Researcher: The target is a cupin type-1 domain-containing protein from Pseudomonadota: MILHSFNGSTSAPSGCKPEDNYWLLVGQSGTALEPTNERSRVLVKFDVSVVGLGLHCHNPVENTLLILEGDLRDVEWKQHS

The starting design is an antibody Fv: VH: QVQLQESGPGLVKPSETLSLTCTVSGFSVTHNELHWVRQAPGKGLEWLGVILIDGKTNYNTPFTSRLTISVDTSKNQFSLKLSSVTAADTAVYYCAREHMGAFDHWGQGTLVTVSS VL: EIVLTQSPDFQSVTPKEKVTITCRASQSVEKLLHWYQQKPDQSPKLLIKHATILESGIPSRFSGSGSGTDFTLTINSLEAEDAATYYCQQTHSVPWTFGQGTKLEIK

A model of the two together, with the target as the first chain:
Amino acid sequence: MILHSFNGSTSAPSGCKPEDNYWLLVGQSGTALEPTNERSRVLVKFDVSVVGLGLHCHNPVENTLLILEGDLRDVEWKQHS
Amino acid sequence: QVQLQESGPGLVKPSETLSLTCTVSGFSVTHNELHWVRQAPGKGLEWLGVILIDGKTNYNTPFTSRLTISVDTSKNQFSLKLSSVTAADTAVYYCAREHMGAFDHWGQGTLVTVSS
Amino acid sequence: EIVLTQSPDFQSVTPKEKVTITCRASQSVEKLLHWYQQKPDQSPKLLIKHATILESGIPSRFSGSGSGTDFTLTINSLEAEDAATYYCQQTHSVPWTFGQGTKLEIK
């Protein structure tokens, strides 16, 4: 699947700090690891290094982020099937 | 520049509905998850709930029957309504912006007193 | 619901000393634990996000550690302006919850 936006937007807001600029992941691919949670978010393992872009990963599974489901395209995740 | 500002009546009568508005600037209400938090005088912080980007809401358990959080995209505002208030609902009410779980920006807070 | 218990509730401390505040979760919150500072008559201010990450603009004397159920906020060489109430918050599970707070005073 592909991240087509972050929080509904394809570009970072004006004045966004580098360490908060998750819009750098727009266009990147990854794999959904868990079903959509109660906050409409999917645990996604990215193919590119998130830390390598200067961003933080805080989940126990390496290189993963909780991503708004509506930000994802071309997704086949386990809960869906 | 990111800013949030709460507004609404500072005094509400028991059994009536508390109604607050958070006006935001420097970001869009449609691209951010927006929360309400309150603090009774001399007490700690209490999370009330959130409106998600997709319009879904999550409310703290004691408030599920009384709380409504909504968004007005044309005014770049979001709001809180708390029905059937009592003196226990007297608090400072904060709106807050979430980024990746953390509340990185808060409004200044507004005191709402519930009194006859 | 996840209960966060802070220790101590209150501490009076001498400037320049190291201060440690703990937060214990009733079940694992992984690293989804944040710290806020609140001065009298002010809004809370984010200090530490995701247990260990210092928010931009916060002095380096503040640090956070822990994961799972046991978390620590440390102030290395306390300043007078650090007199405040400190709260931990978990964002692992809805409902999101705060600790009861730790009030620091300066001697």
């Amino acid at each position: 699947m592909i991240l087509h936006s972050f929080n509904g937007s394809t570009s970072a807001p004006s004045g966004c700090k580098p360490e908060d600029n998750y819009w750098l992941l727009v266009g990147q691919s990854g794999t959904a690891l868990e079903p959509t949670n109660e906050r409409s978010r999917v645990l996604v393992k990215f193919d590119v290094s998130v830390v390598g872009l200067g961003l933080h990963c805080h989940n126990p599974v390496e290189n993963t982020l909780l991503i708004l489901e509506g930000d994802l395209r071309d997704v086949e995740w386990k809960q869906h099937s | 520049q990111v800013q949030l500002q709460e507004s609404g009546p500072g005094l509400v009568k028991p059994s009536e509905t508390l109604s607050l508005t958070c006006t935001v600037s420097g970001f869009s209400v449609t691209h951010n998850e927006l929360h309400w938090v309150r603090q009774a005088p001399g007490k700690g912080l209490e999370w009330l709930g959130v409106i998600l980007i997709d319009g879904k809401t999550n409310y703290n358990t004691p408030f599920t029957s009384r709380l409504t959080i909504s968004v007005d995209t044309s005014k770049n505002q979001f709001s809180l309504k708390l029905s059937s208030v009592t003196a226990a609902d007297t608090a400072v009410y904060y709106c807050a912006r979430e980024h990746m779980g953390a509340f990185d920006h808060w409004g200044q807070g507004t005191l709402v007193t519930v009194s006859s | 619901e996840i209960v966060l218990t802070q220790s101590p509730d209150f501490q009076s401390v001498t400037p320049k000393e190291k201060v440690t505040i703990t937060c214990r979760a009733s079940q694992s919150v992984e690293k989804l634990l944040h710290w806020y500072q609140q001065k009298p008559d002010q809004s809370p201010k984010l200090l530490i996000k995701h247990a260990t990450i210092l928010e931009s603009g916060i002095p380096s004397r503040f640090s956070g550690s822990g994961s799972g159920t046991d978390f620590t906020l440390t102030i290395n060489s306390l300043e007078a302006e650090d007199a405040a109430t400190y709260y931990c918050q978990q964002t692992h599970s809805v409902p999101w919850t705060f600790g009861q707070g730790t009030k620091l005073e300066i001697k």

How does it sit?

Modeller: The structures and binding outcomes here are all computed, with nothing measured. HC and LC mark the antibody's heavy and light chain residues, numbered sequentially along each chain; unmarked residues are the target's.

The interface centres on target Arg39, which forms salt bridges with HC Glu33 and HC Glu98 and lies against HC Leu52, LC Val94 and LC Trp96. In CDR-H3, HC His99 meets Asp20, and HC Met100 rests on Phe6 and Tyr22. The light chain also reaches the target loop carrying His56, His58 and Pro60.

Researcher: The first trial puts tryptophan in place of HC His35, which grazes Arg39 from CDR-H1. Is the predicted effect enhancing, neutral or detrimental?

Modeller: Detrimental. No reliable pose emerges, so crowding by the larger ring is only a guess.

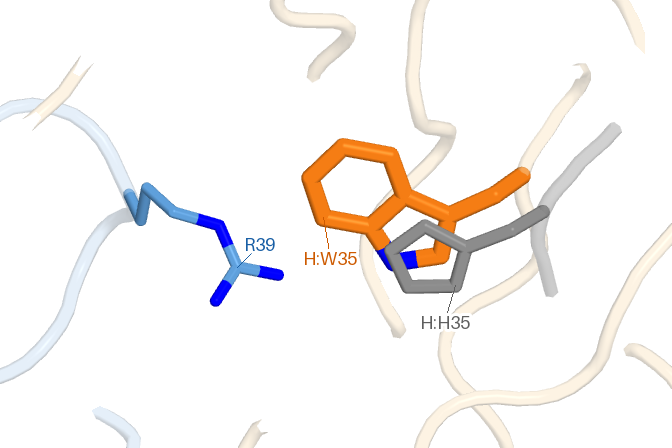
Tryptophan in place of HC His35 near Arg39, with the old side chain gray, the new one orange and target residues blue. In every panel, a dashed line is a polar contact in that particular model; the description keeps to bonds found in a majority of the models.

Researcher: Aspartate in place of HC Asn58 comes with glycine in place of LC Leu32. The asparagine brushes Glu38 and Arg39, the leucine His58. Would dropping this pair mean missing a better binder?

Modeller: No, drop it; predicted binding declines. The pose is uncertain, and neither replacement can be blamed alone.

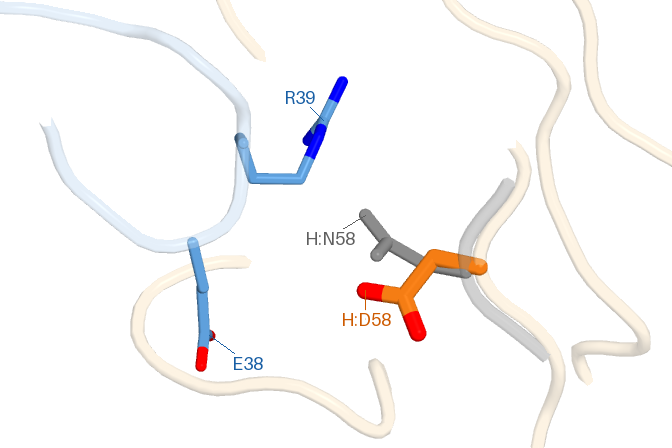
Aspartate in place of HC Asn58, near Glu38 and Arg39.

Researcher: Should I expect a boost from tyrosine in place of LC Trp96, which lies against Arg39 from CDR-L3?

Modeller: No, expect a decline. There is no dependable pose, but tryptophan's broader ring may cover the arginine better.

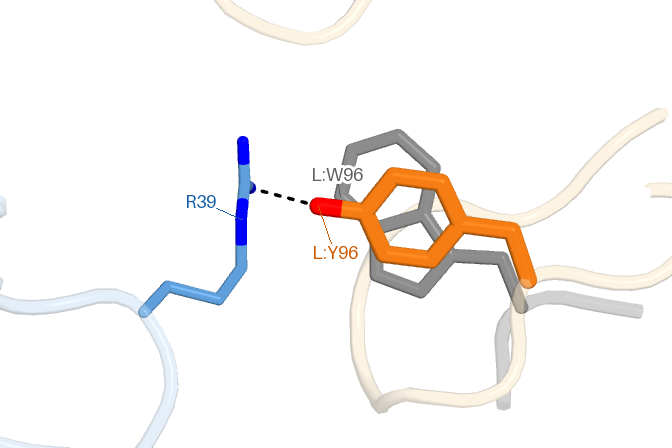
Tyrosine in place of LC Trp96, near Arg39.

Researcher: How would you classify asparagine in place of LC Lys31 with alanine in place of LC Val94? The lysine skims His58; the valine touches Glu38 and Arg39, its backbone hydrogen-bonding to Glu38.

Modeller: Neutral, by prediction. LC Asn31 hydrogen-bonds to the backbone of His58, while LC Ala94 hardly reaches Glu38. Gain and loss may cancel, and neither replacement is kept.

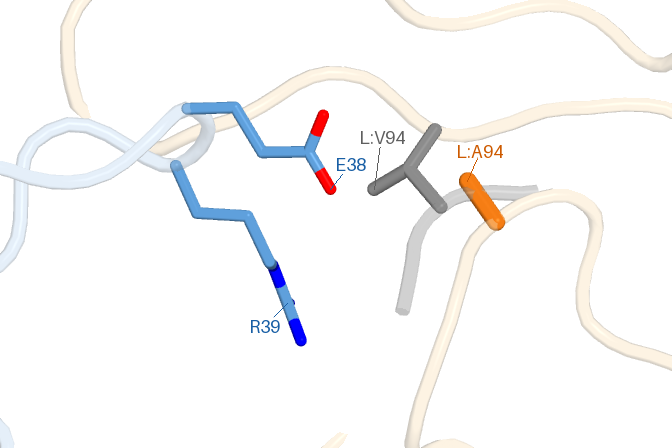
Alanine in place of LC Val94, near Glu38 and Arg39.

Researcher: HC Leu52, in CDR-H2, rests on Arg39. Would I miss a better binder by skipping threonine in its place?

Modeller: No, it is predicted to bind about the same. Threonine still meets Arg39, so a smaller side chain seems sufficient. The starting design remains the current lead.

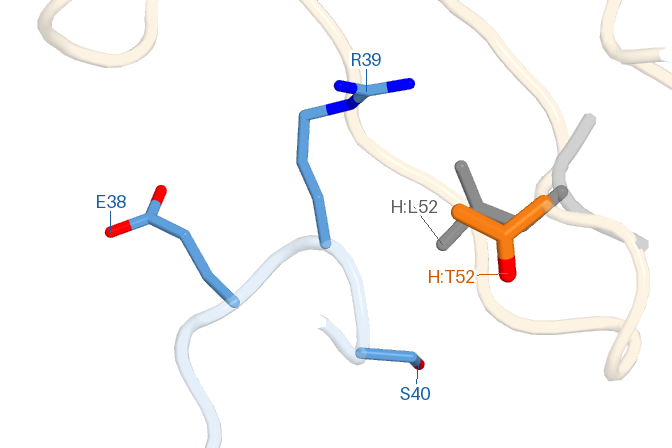
Threonine in place of HC Leu52, near Glu38, Arg39 and Ser40.

Researcher: HC Gly101, in CDR-H3, has no lasting target contact. Should tyrosine in its place boost binding?

Modeller: Yes, a boost is predicted, and it joins the current lead. The tyrosine lies against Leu66 and hydrogen-bonds to its backbone, probably filling space that glycine leaves empty.

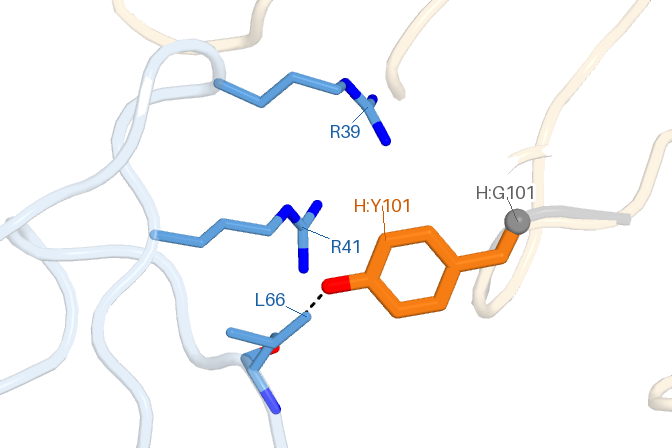
Tyrosine in place of HC Gly101, near Arg39, Arg41 and Leu66.

Researcher: Classify proline in place of HC Asp54, the CDR-H2 residue that hydrogen-bonds to Ser40.

Modeller: Strongly detrimental in the prediction, with no trustworthy pose. Proline's side chain cannot make that bond and may also distort the loop.

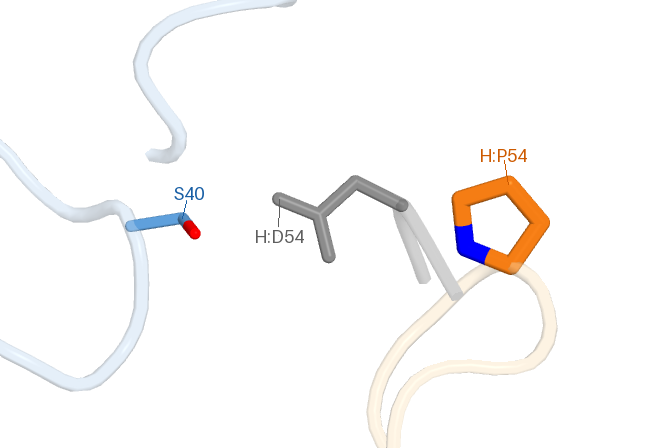
Proline in place of HC Asp54, near Ser40.

Researcher: LC Leu32, in CDR-L1, now rests against His58. Would leaving out tyrosine in its place cost me a better binder?

Modeller: Yes, keep it; modelled binding improves. Tyrosine holds the His58 contact and adds a hydrogen bond to Asn59, while HC Tyr101 settles against Arg39. A ring with a polar tip seems to suit this target loop.

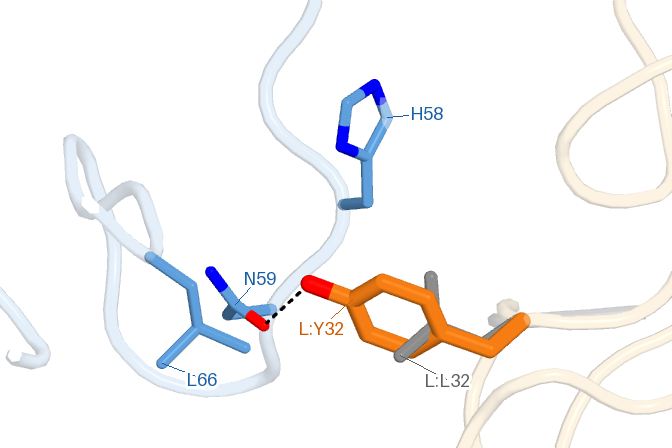
Tyrosine in place of LC Leu32, near His58, Asn59 and Leu66.

Researcher: Should I expect a boost from threonine in place of LC Ile53, which touches His56 from CDR-L2?

Modeller: No, expect a decline. Threonine touches His56 too, so the contacts don't explain the loss.

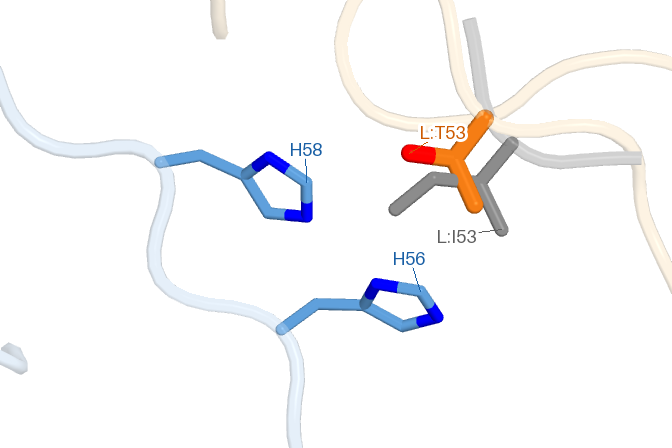
Threonine in place of LC Ile53, near His56 and His58.

Researcher: HC Asn58, in CDR-H2, still only brushes Glu38 and Arg39. Is isoleucine in its place enhancing, neutral or detrimental?

Modeller: Enhancing, as computed, so it carries forward. Isoleucine presses against Arg39, and HC Lys56 regains a hydrogen bond to the backbone of Glu38. A nonpolar side chain plausibly suits the arginine's hydrocarbon stem.

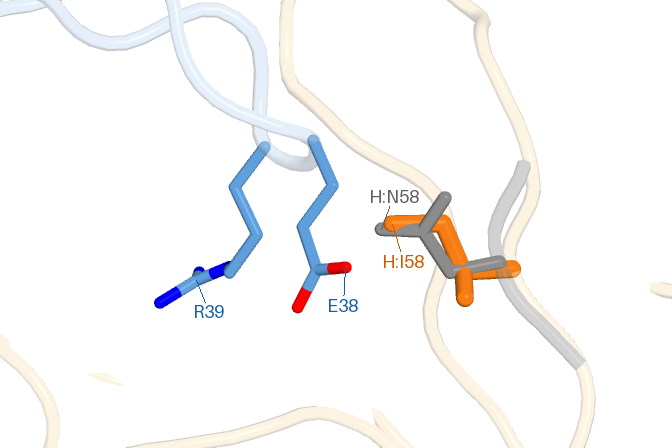
Isoleucine in place of HC Asn58, near Glu38 and Arg39.

Researcher: HC Ile53, in CDR-H2, nestles against Asn7 and Leu68. If I drop phenylalanine in its place, do I miss a better binder?

Modeller: No, drop it; predicted binding falls sharply. The ring meets the same residues, and LC Tyr32 gains contact with Leu66. That leaves the fall unexplained, though the site may fit a flat, bulky ring poorly.

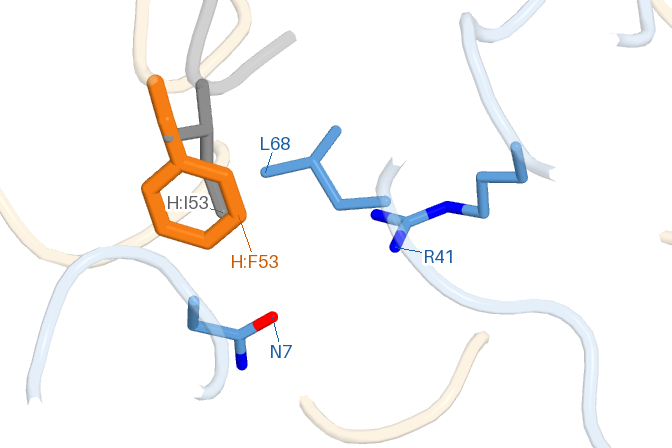
Phenylalanine in place of HC Ile53, near Asn7, Arg41 and Leu68.

Researcher: HC Thr30, in CDR-H1, makes no consistent target contact. Should lysine in its place boost binding?

Modeller: No, expect no real change. Lysine finds no steady partner either, and the current lead stands.

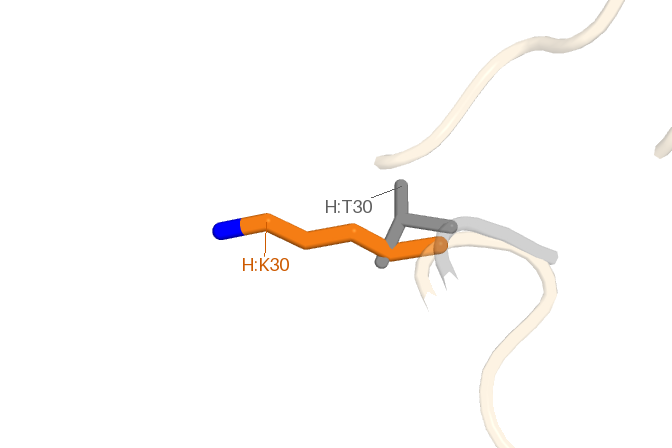
Lysine in place of HC Thr30, with no target residue close enough to draw.

Researcher: Classify histidine in place of HC Asp54 together with tryptophan in place of HC Glu98. The aspartate hydrogen-bonds to Ser40, and the glutamate pairs with Arg39.

Modeller: Strongly detrimental to predicted affinity, and the pose is unresolved. Removing both acidic groups probably sacrifices those interactions, but their shares cannot be separated.

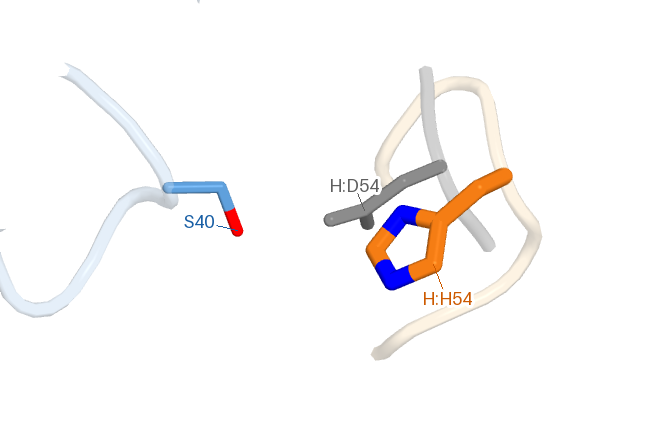
Histidine in place of HC Asp54 near Ser40, with the variant laid onto the earlier design's pose.

Researcher: This trial has alanine in place of LC Val94 alone. The valine still touches Glu38 and Arg39, with its backbone bond to Glu38. Would omitting this replacement forfeit a better binder?

Modeller: No, modelled binding declines. The backbone bond survives but the packing goes; HC Ile58 also loses Arg39, and LC Tyr32 stops leaning on Asn59. Valine's bulk seems to support the wider interface. In the earlier pair, LC Asn31 may compensate, though the surrounding design differs too.

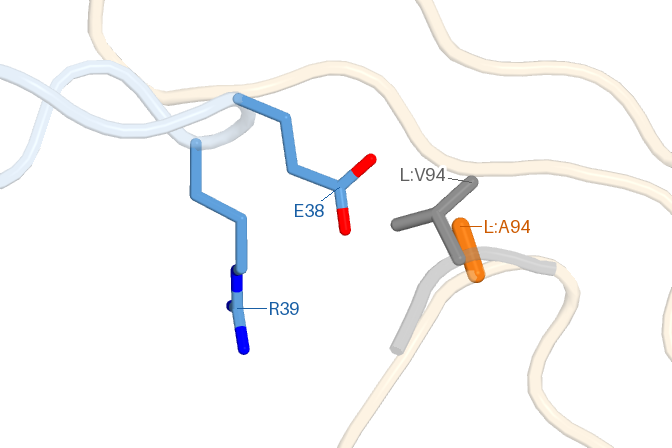
Alanine in place of LC Val94, near Glu38 and Arg39.

Researcher: Should I expect a boost from phenylalanine in place of HC His99, which rests on Asp20?

Modeller: Yes, a boost is predicted, and this becomes the current lead. Phenylalanine keeps Asp20 and also reaches Phe6 and Trp23, an aromatic patch that likely prefers the more hydrophobic ring.

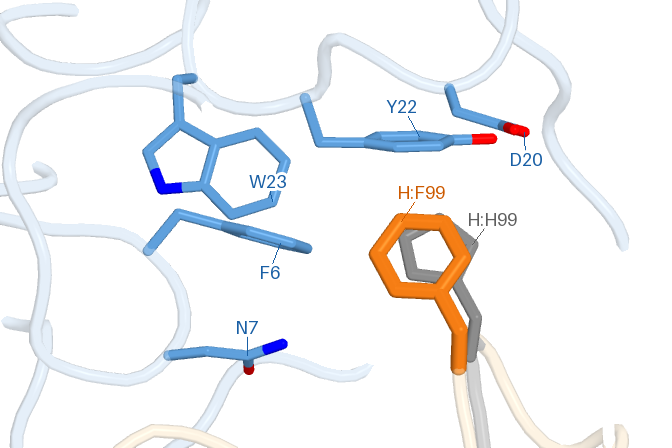
Phenylalanine in place of HC His99, near Phe6, Asp20, Tyr22 and Trp23.

Researcher: How would you classify aspartate in place of HC Glu33 with tyrosine in place of HC Ala102? The glutamate forms salt bridges with Arg39 and Arg41; the alanine, in CDR-H3, has no stable target contact.

Modeller: Enhancing in the prediction, so both stay. HC Asp33 keeps both bridges, and HC Tyr102 just grazes Asp20. HC Phe99 gains Tyr22, while HC His31 loses its hydrogen bond to the backbone of Asn7. The loops may seat better, but neither replacement can take the credit alone.

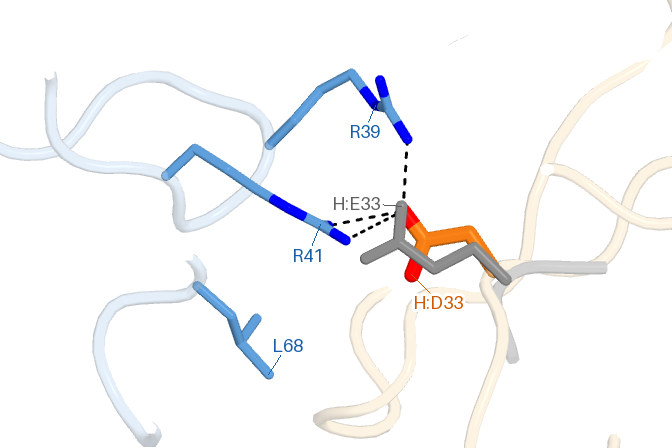
Aspartate in place of HC Glu33, near Arg39, Arg41 and Leu68.

Researcher: Which design ranks best overall?

Modeller: The one carrying HC Asp33, HC Ile58, HC Phe99, HC Tyr101, HC Tyr102 and LC Tyr32. Its interface is confidently modelled, and it is predicted to bind far better than the start: VH: QVQLQESGPGLVKPSETLSLTCTVSGFSVTHNDLHWVRQAPGKGLEWLGVILIDGKTIYNTPFTSRLTISVDTSKNQFSLKLSSVTAADTAVYYCAREFMYYFDHWGQGTLVTVSS VL: EIVLTQSPDFQSVTPKEKVTITCRASQSVEKYLHWYQQKPDQSPKLLIKHATILESGIPSRFSGSGSGTDFTLTINSLEAEDAATYYCQQTHSVPWTFGQGTKLEIK

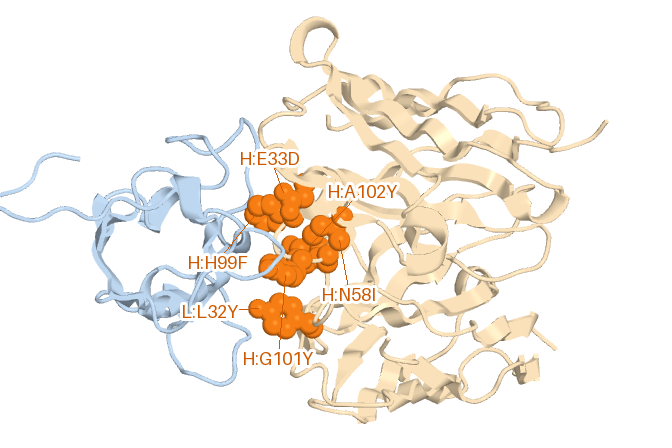
The final complex, with the target pale blue, the binder pale orange and side chains that differ from the start as orange spheres.

Researcher: What does this target want from a binder?

Modeller: The predictions favor enclosing target Arg39, with acidic side chains at HC positions 33 and 98 and packing from HC Ile58, HC Tyr101, LC Val94 and LC Trp96. They favor aromatic rings where these add contacts: HC Phe99 against Phe6, Tyr22 and Trp23, HC Tyr101 against Leu66, and LC Tyr32 at Asn59. Both tyrosines also hydrogen-bond in the final model, to Asn37 and Asn59 respectively. HC Asp54 is best kept for Ser40, as is isoleucine at position 53 of both HC and LC, whereas HC positions 30 and 52 tolerate the replacements tried.

They disfavor proline at HC position 54, bigger rings at HC positions 35 and 53, smaller side chains at LC positions 94 and 96, and giving up HC Asp54 and HC Glu98 together.